The target is the SCP2 sterol-binding domain-containing protein of Rubrobacter taiwanensis.

Target sequence: MKTDNVSRYKPGTGGSVSRYGSAAEYFDHISRNLDPERARGIKGTYLFDISGAGKWTADFRDGEVTIEEGETKEPECTIMAGEEDWLRLVSGELDPMSATMSGKLRMKGDMSKAMQLQKIL

Starting antibody Fv, with its heavy chain (HC) and light chain (LC) each numbered sequentially: VH: QVQLLQSGAELVRPGSSVKISCKASGYTFTNFAMHWVKQRPGQGLEWIGQINLDTGDPHYNGNFRDKATLTADKSSSTAYMHLSSLTSEDSAVYFCARGTEKYAEYEYWGQGTLVTVSA VL: DIQMTQSPASLSVSVGETVTITCRASENVGKYLIWYQQKQGKSPQLLVYAVSKLADGVPSRFSGSGSGTQYSLKINSLQSEDFGSYYCQHFSFFNATFGAGTKLEIK

In silico complex, binder last:
């Protein structure tokens, strides 16, 4: 941890800096460190198609997730973005609604599943 | 500076079709979705749909799925809306509009294309 | 689908008066509430975004406010160029939805 004053401190002074250096790093982190409370109510199979990086299949089970590289199952919902935009989304730098409106975030399949992902973005 | 220039007014008969163009300039065409909005005379604004200009994939308001078809030509930086099986209810001004990355707002609008469906 | 109820439908007012236009959403729309001004025969123009942020070049006599399902646009000391129609709007992942509009007429 780069900061020692956790009880009072807001991490990082540069709010535009991504927490992850790549999409692969993000999905590896989430596969091991997903907060069950934030993931509550997310269920189903998602495909994350991150252009410039790769694809990941995620199975959410109401607070738990299993993530595999590649398209390993038929997804109920597909999420598409470029790698740079994805990293901005997961860092909070890019607003998900504005990304959808600008076409930087695309969603196909079960739209109720797409709405559930807001909890972790 | 960003500009959206639409094709000219159309006078058409019921049952025919029309294709409206929206030529974009002043930005990278494929970086933003193009949206379309209908306004009947003396009425409010009604969202028709959007098209992702990088993939060509459209998404429609359900009321327009059987009425409008959205396409684009990347080489000319031009978006199109095709309206089919025209009736008097389709007489309106049609706008194209581009969003931003900030919040879900339309900062840039075309000048509008008047479509008049007359027997 | 989210419904946007805008009121009043029209107002007849004089220059110098203060006007409040309201927009009620059928569910919480958060910060995704936008206001447009449209002069007769022209395209809509962005006025307020993110509930309360003024677009570039918009005079400070305009202000937006609200949260949850209730939002307002206030125009202090109306000027002659402020007459026209006003629309609220929100955007969801799939759709944009506009209010029915408020026509502001000179008295």
């Amino acid at each position: 941890m780069k900061t020692d004053n956790v009880s009072r401190y807001k991490p990082g002074t540069g709010g535009s800096v991504s927490r992850y250096g790549s999409a692969a790093e993000y999905f590896d982190h989430i596969s091991r460190n997903l907060d069950p409370e934030r993931a509550r109510g997310i269920k189903g199979t998602y495909l994350f198609d991150i252009s410039g990086a790769g694809k990941w299949t995620a199975d959410f089970r109401d607070g738990e997730v299993t993530i595999e590289e590649g398209e390993t199952k038929e997804p109920e919902c597909t999420i598409m973005a470029g790698e740079e935009d994805w990293l901005r989304l997961v860092s909070g730098e890019l607003d998900p609604m504005s990304a959808t409106m600008s076409g930087k975030l695309r969603m196909k399949g079960d739209m109720s599943k797409a709405m559930q992902l807001q909890k972790i973005l | 500076q960003v500009q959206l220039l639409q094709s000219g007014a159309e006078l058409v008969r019921p049952g025919s079709s029309v294709k409206i163009s929206c030529k974009a300039s002043g930005y990278t065409f494929t970086n933003f979705a193009m949206h379309w909005v209908k306004q009947r005379p003396g009425q409010g604004l009604e969202w028709i749909g959007q098209i992702n200009l990088d993939t060509g994939d459209p998404h429609y308001n359900g009321n327009f799925r059987d009425k409008a078809t959205l396409t684009a030509d990347k080489s000319s930086s031009t978006a199109y809306m095709h309206l089919s099986s025209l009736t008097s209810e389709d007489s309106a001004v049609y706008f194209c509009a581009r969003g931003t990355e900030k919040y879900a707002e339309y900062e840039y609008w075309g000048q509008g294309t008047l479509v008049t469906v007359s027997a | 689908d989210i419904q946007m109820t805008q009121s009043p439908a029209s107002l007849s007012v004089s220059v110098g008066e203060t006007v409040t236009i309201t927009c009620r959403a059928s569910e919480n729309v958060g910060k995704y509430l936008i206001w447009y001004q449209q002069k007769q025969g022209k395209s809509p123009q962005l006025l307020v975004y993110a509930v309360s942020k003024l677009a570039d070049g918009v005079p400070s006599r305009f202000s937006g406010s609200g949260s949850g399902t209730q939002y307002s646009l206030k125009i202090n000391s109306l000027q002659s160029e402020d007459f026209g129609s006003y629309y609220c709007q929100h955007f969801s992942f799939f759709n944009a939805t506009f209010g029915a509009g408020t026509k502001l007429e000179i008295k």

Every structure and every effect on binding described here is a computational prediction, not a measurement.

## Step 1: HC 31 and 103

If N to Y at HC position 31 and Y to W at HC position 103 were made, binding would be expected to suffer. The original residues form backbone hydrogen bonds with target K104 and S98, respectively. The variant cannot be placed reliably, so whether the added bulk is responsible remains open. The starting design stays the incumbent.

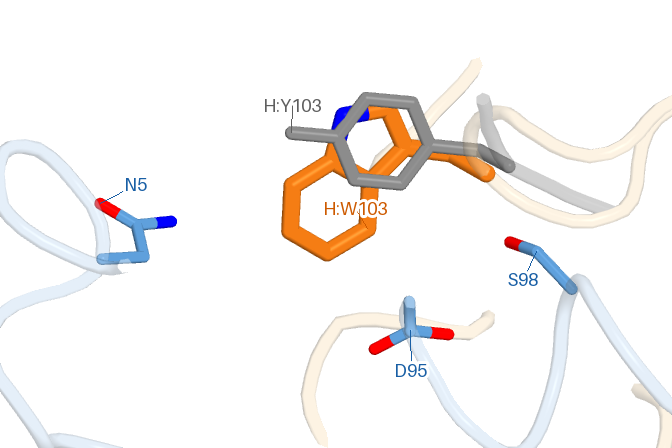
HC Y to W at position 103 beside target N5, D95 and S98, with the old side chain gray, the new one orange and target residues blue. Dashes in these pictures mark polar contacts in a single prediction; some don't hold up in repeat predictions, and the text doesn't count them.

## Step 2: HC 55 and 103

The computed call for T to I at HC position 55 with Y to H at HC position 103 is a gain. The threonine only grazes target R106, whereas isoleucine rests against both R106 and M80, plausibly matching their nonpolar stretches. H103 keeps the backbone hydrogen bond to target S98. Both substitutions enter the incumbent.

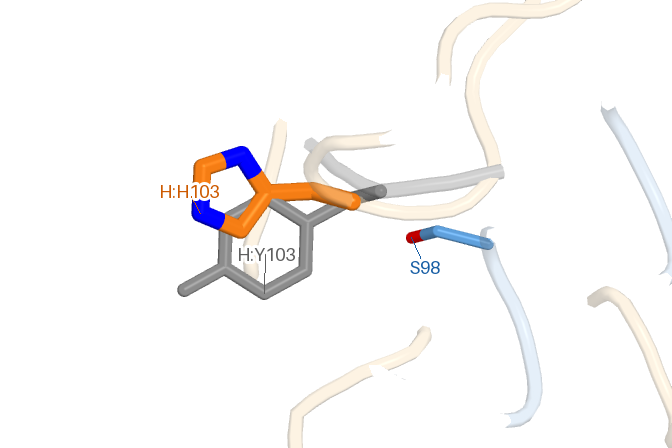
HC Y to H at position 103 beside target S98.

## Step 3: HC 104 and LC 93

For A to E at HC position 104 with F to L at LC position 93, the predicted verdict is strongly unfavorable. HC A104 lies against target M97, an awkward neighbor for a charge. LC F93 covers a broad, largely nonpolar patch that includes target P96, M97, L105, A114 and M115. Either change could be costly, and no dependable model of the complex emerges.

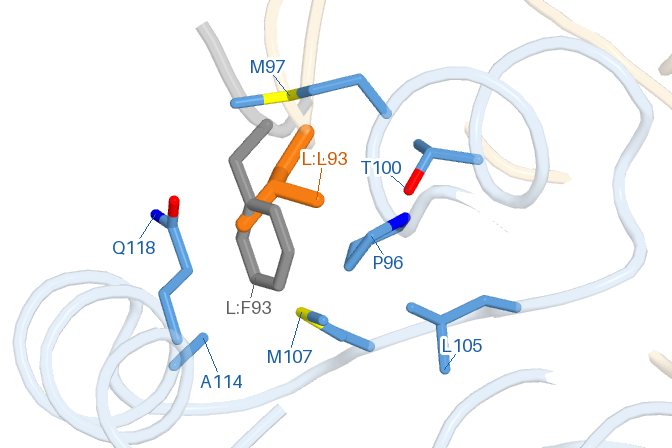
LC F to L at position 93 among target P96, M97, T100, L105, M107, A114 and Q118.

## Step 4: HC 32 and 104

The mutant with F to Y at HC position 32 and A to G at HC position 104 looks, in the model, like a setback. Y32 reaches target K104, and G104 keeps the backbone bond to target S98. Glycine, however, gives up the contact with target M97 and may loosen the loop. LC F91 and F93 also lose some packing, and the incumbent stands.

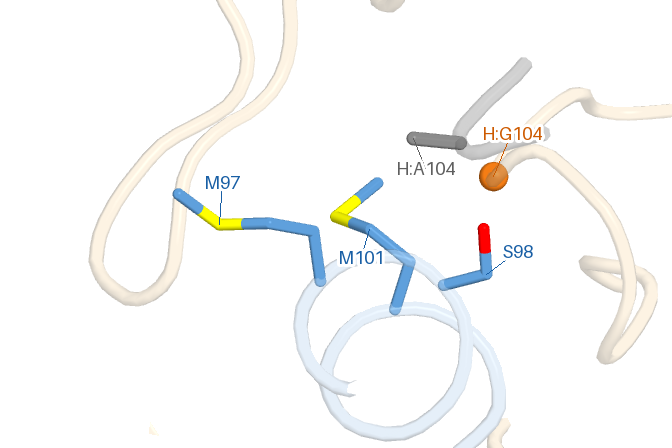
HC A to G at position 104 beside target M97, S98 and M101.

## Step 5: HC 32 and LC 32

The variant with F to I at HC position 32 and Y to D at LC position 32 is predicted to bind worse. The isoleucine settles against target S102. The LC tyrosine both leans on target D95 and hydrogen bonds to it, while aspartate retains only the contact with target M97. Exchanging that donor for a like charge is the likelier cause.

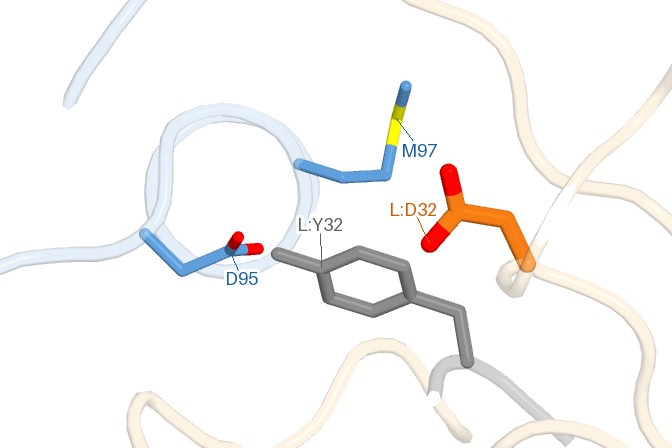
LC Y to D at position 32 beside target D95 and M97.

## Step 6: HC 55 and 104

With I to H at HC position 55 and A to V at HC position 104, predicted binding would be essentially untouched. Histidine trades the contact with target M80 for a hydrogen bond to target R106. Valine touches target M101 as well as M97, but the backbone bond to S98 goes, along with several hydrogen bonds nearby. Gains and losses appear to cancel, and the incumbent is retained.

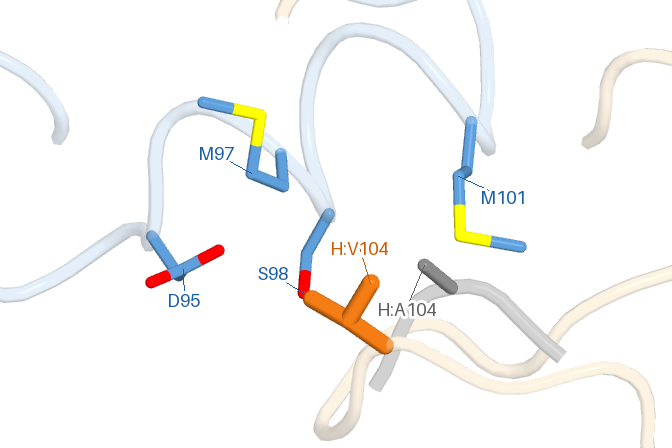
HC A to V at position 104 beside target D95, M97, S98 and M101.

## Step 7: HC 100 and LC 93

The computed call for T to L at HC position 100 with F to V at LC position 93 is a large loss. The threonine merely brushes target S98 and S102, while the phenylalanine has extensive contacts that valine is probably too short to reproduce. The variant's placement is uncertain, but shrinking LC F93 again accompanies a steep decline.

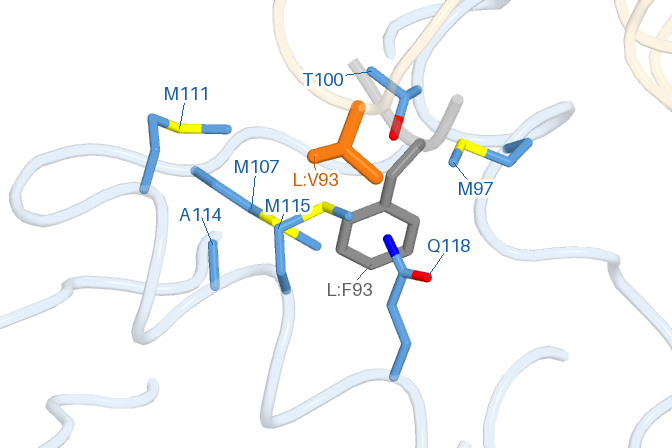
LC F to V at position 93 among target M97, T100, M107, M111, A114, M115 and Q118.

## Step 8: HC 52 and 106

For N to D at HC position 52 with Y to F at HC position 106, the modelled verdict is unfavorable. Aspartate gains a salt bridge to target R106 but loses the amide's hydrogen bond to the backbone of target G103. F106 meets target M101 just as tyrosine does, while HC H59 leaves target M111. The new charge pair is not enough to displace the incumbent.

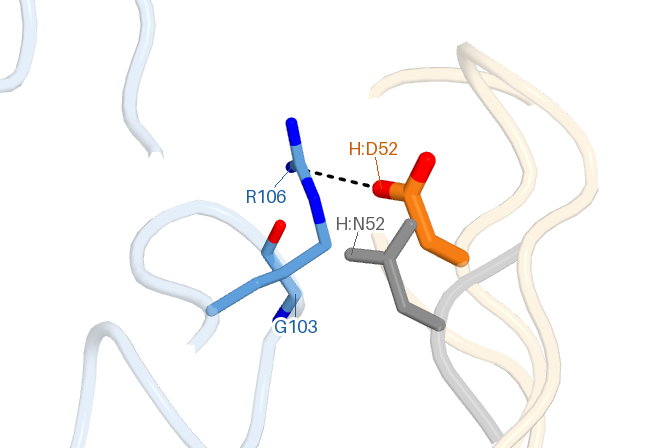
HC N to D at position 52 beside target G103 and R106.

## Step 9: HC 57 and 106

The mutant with D to A at HC position 57 and Y to H at HC position 106 looks much weaker in the prediction. D57 only skims target M80 and K108, though its charge may suit that basic neighborhood. Histidine offers target M101 a smaller, more polar ring than tyrosine does. With no trustworthy structure for the variant, both explanations remain conjecture.

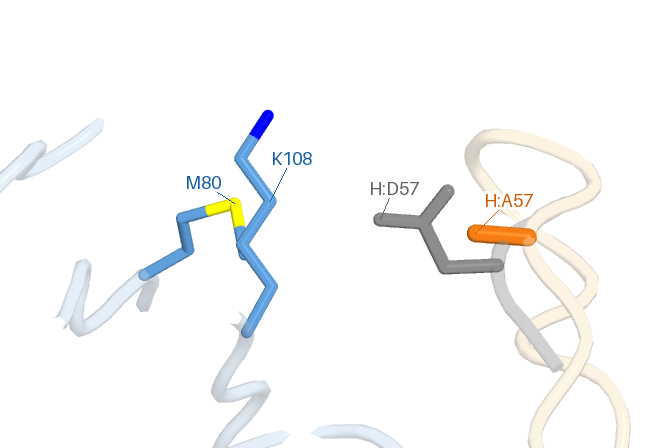
HC D to A at position 57 beside target M80 and K108.

## Step 10: HC 55 and LC 92

The variant with I to T at HC position 55 and S to V at LC position 92 is expected to bind worse. Valine firms up a marginal contact with target M97, while the restored threonine touches target R106 but no longer M80. Together with step 2, this suggests that isoleucine is useful at HC 55, although neither step changes it alone.

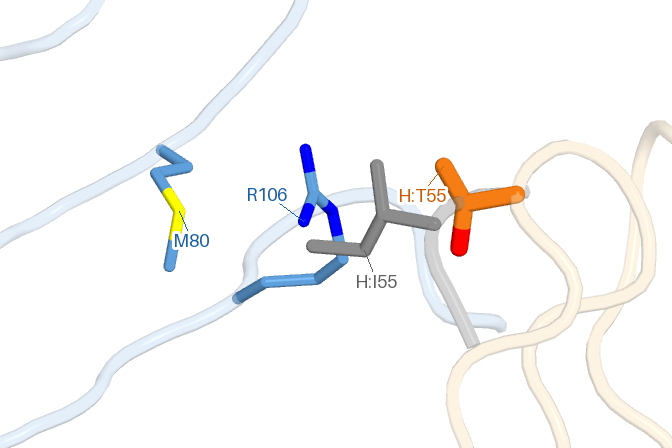
HC I to T at position 55 beside target M80 and R106.

## Step 11: HC 33 and LC 91

If A to L at HC position 33 and F to Q at LC position 91 were made, predicted binding would be badly compromised. HC A33 pairs backbone to backbone with target S102, an approach that may leave little room for leucine. Glutamine introduces a polar amide where the ring meets target M97, T100 and M101. The model finds no convincing arrangement, leaving the two effects unresolved.

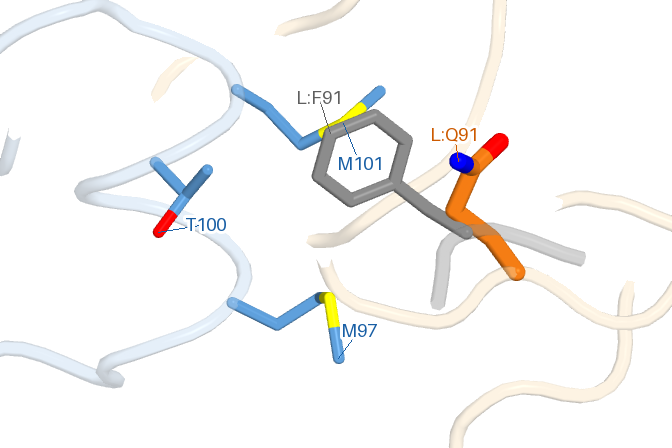
LC F to Q at position 91 beside target M97, T100 and M101.

## Step 12: HC 105 and LC 91

The computed call for E to L at HC position 105 with F to Y at LC position 91 is a loss. HC 105 scarcely reaches target M101 in either form. The tyrosine adds a hydrogen bond to target S98 but leaves target T100, while HC K102 loses its own bond to S98 and HC A104 parts from target M97. The hydroxyl may gain its partner at its neighbors' expense.

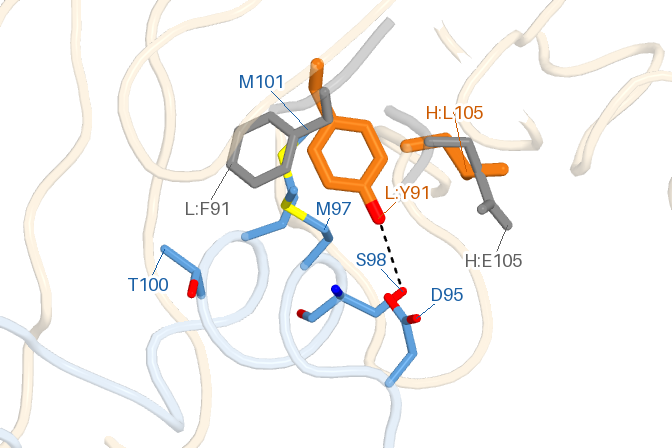
LC F to Y at position 91 and HC E to L at position 105 beside target D95, M97, S98, T100 and M101.

## Step 13: HC 106 and LC 91

For Y to F at HC position 106 with F to V at LC position 91, the predicted verdict is favorable. F106 stays against target M101, and V91 keeps target M97 and M101 while releasing T100. The contacts do not readily explain the gain, though both side chains are nonpolar, as suits methionine. Since F106 also appears in the weaker variant of step 8, it does not ensure a gain. Both substitutions join the incumbent.

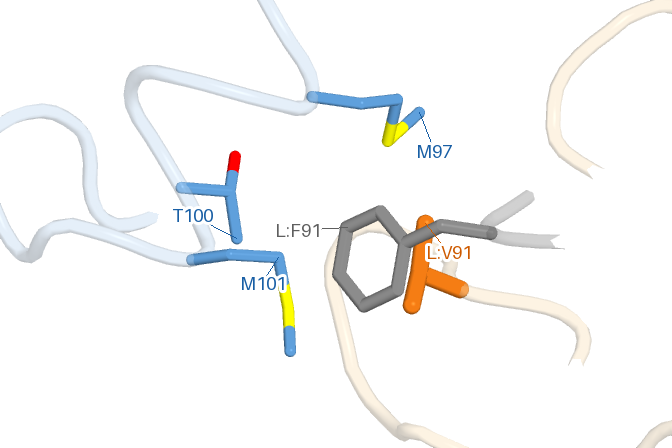
LC F to V at position 91 beside target M97, T100 and M101.

## Step 14: HC 100 and LC 93

The mutant with T to A at HC position 100 and F to L at LC position 93 looks, by computation, like a major step backward. HC 100 remains peripheral. Leucine holds target M97, M107 and Q118 but forfeits P96, T100 and A114, and a new salt bridge from HC D57 to target K108 does not compensate. Three different partners now accompany a smaller LC 93, always with a large predicted loss, which points to the ring itself.

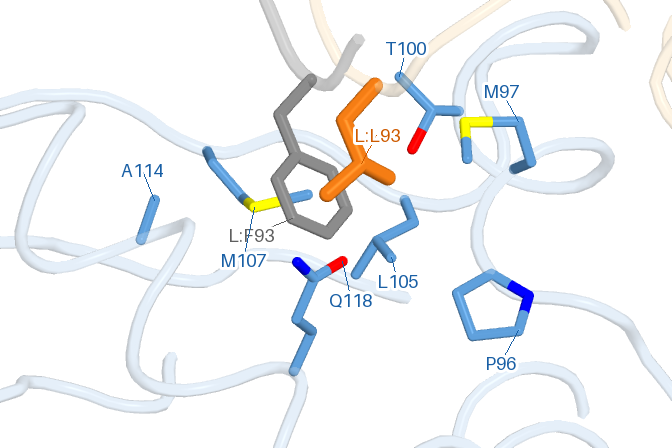
LC F to L at position 93 among target P96, M97, T100, L105, M107, A114 and Q118.

## Step 15: LC 92 and 94

The variant with S to I at LC position 92 and F to H at LC position 94 is predicted to bind less well. Isoleucine picks up target M115. Histidine meets target T100 and R106 and hydrogen bonds to the M107 backbone, but abandons the phenylalanine's packing against M107, M111 and A114. LC F93 also slips off target P96. The polar bond seems a poor exchange for that nonpolar coverage.

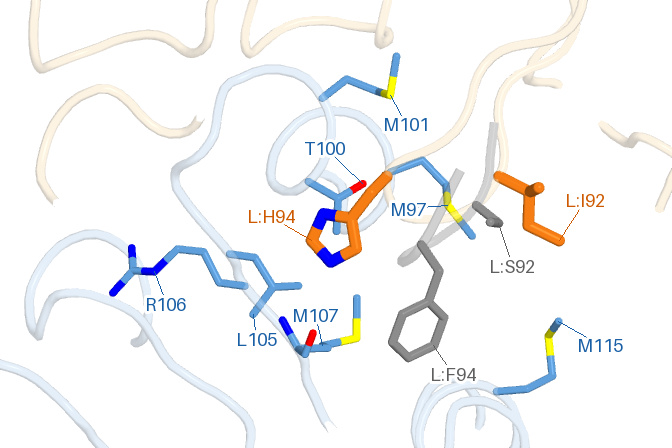
LC F to H at position 94 and S to I at position 92 among target M97, T100, M101, L105, R106, M107 and M115.

## Step 16: HC 57 and 100

With D to E at HC position 57 and T to H at HC position 100, binding would be expected to improve. The longer acid exchanges a backbone hydrogen bond with target R106 for contact with target K108, while H100 only grazes target S102. The antibody shifts, bringing HC N52 and D54 against R106, the latter in a salt bridge. The gain may come from this reseating as a whole, and both substitutions are carried forward.

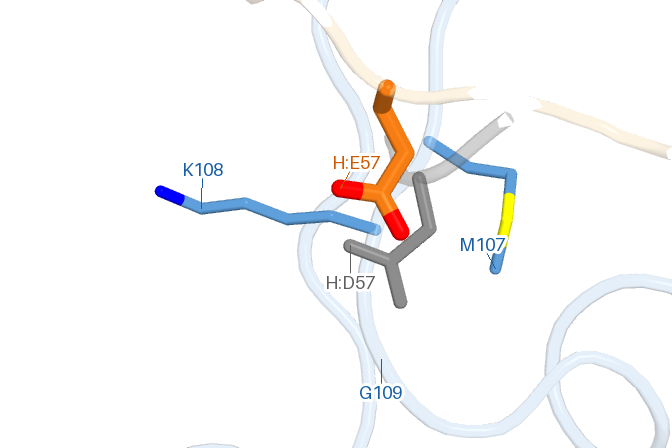
HC D to E at position 57 beside target M107, K108 and G109, with the old binder laid onto the new pose.

## Step 17: HC 32 and LC 94

The computed call for F to W at HC position 32 with F to Q at LC position 94 is a severe loss. Tryptophan gains contact with target S102 and K104. Glutamine keeps only target M111, surrendering the phenylalanine's contacts with T100, R106 and M107, and the salt bridge from HC D54 to R106 disappears. As in step 15, a polar residue at LC 94 is the likelier liability.

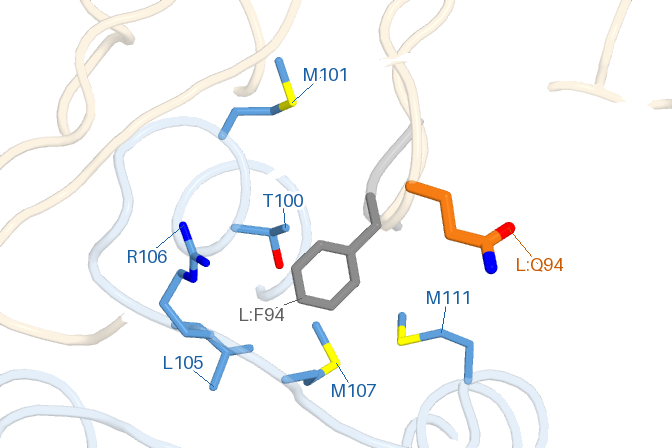
LC F to Q at position 94 among target T100, M101, L105, R106, M107 and M111.

## What the target wants

The best design is the incumbent from step 16, predicted to bind far better than the start and with a confidently modelled interface. It carries HC I55, E57, H100, H103 and F106, and LC V91.

Final sequence: VH: QVQLLQSGAELVRPGSSVKISCKASGYTFTNFAMHWVKQRPGQGLEWIGQINLDIGEPHYNGNFRDKATLTADKSSSTAYMHLSSLTSEDSAVYFCARGHEKHAEFEYWGQGTLVTVSA VL: DIQMTQSPASLSVSVGETVTITCRASENVGKYLIWYQQKQGKSPQLLVYAVSKLADGVPSRFSGSGSGTQYSLKINSLQSEDFGSYYCQHVSFFNATFGAGTKLEIK

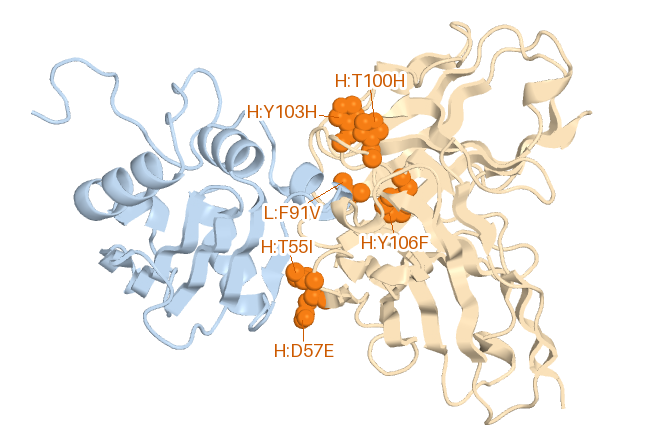
The final complex, with the target pale blue, the binder pale orange and side chains that differ from the start as orange spheres.

The predictions favor aromatic coverage of the target's methionine-rich surface. LC F93 spans target P96, L105, A114, M115 and their neighbors, while LC F94 covers target M107 and M111. Beside target M101, compact nonpolar residues serve well at LC 91 and HC 104. LC Y32 supplies both a ring for target M97 and a donor for target D95.

Around this core, the models favor keeping HC A33, H35, Q50 and H59, which hydrogen bond to the target backbone at S102, M101, T100 and M107, respectively. At the basic edge they favor the acids HC D54 and E57 near target R106 and K108, with HC I55 against target M80.

Because every substitution is tested in a pair, individual preferences remain inferences. On that footing, the predictions argue against a smaller residue at LC 93, polar residues at LC 91 or 94, an acid facing target D95, and trading established nonpolar contact for an isolated hydrogen bond.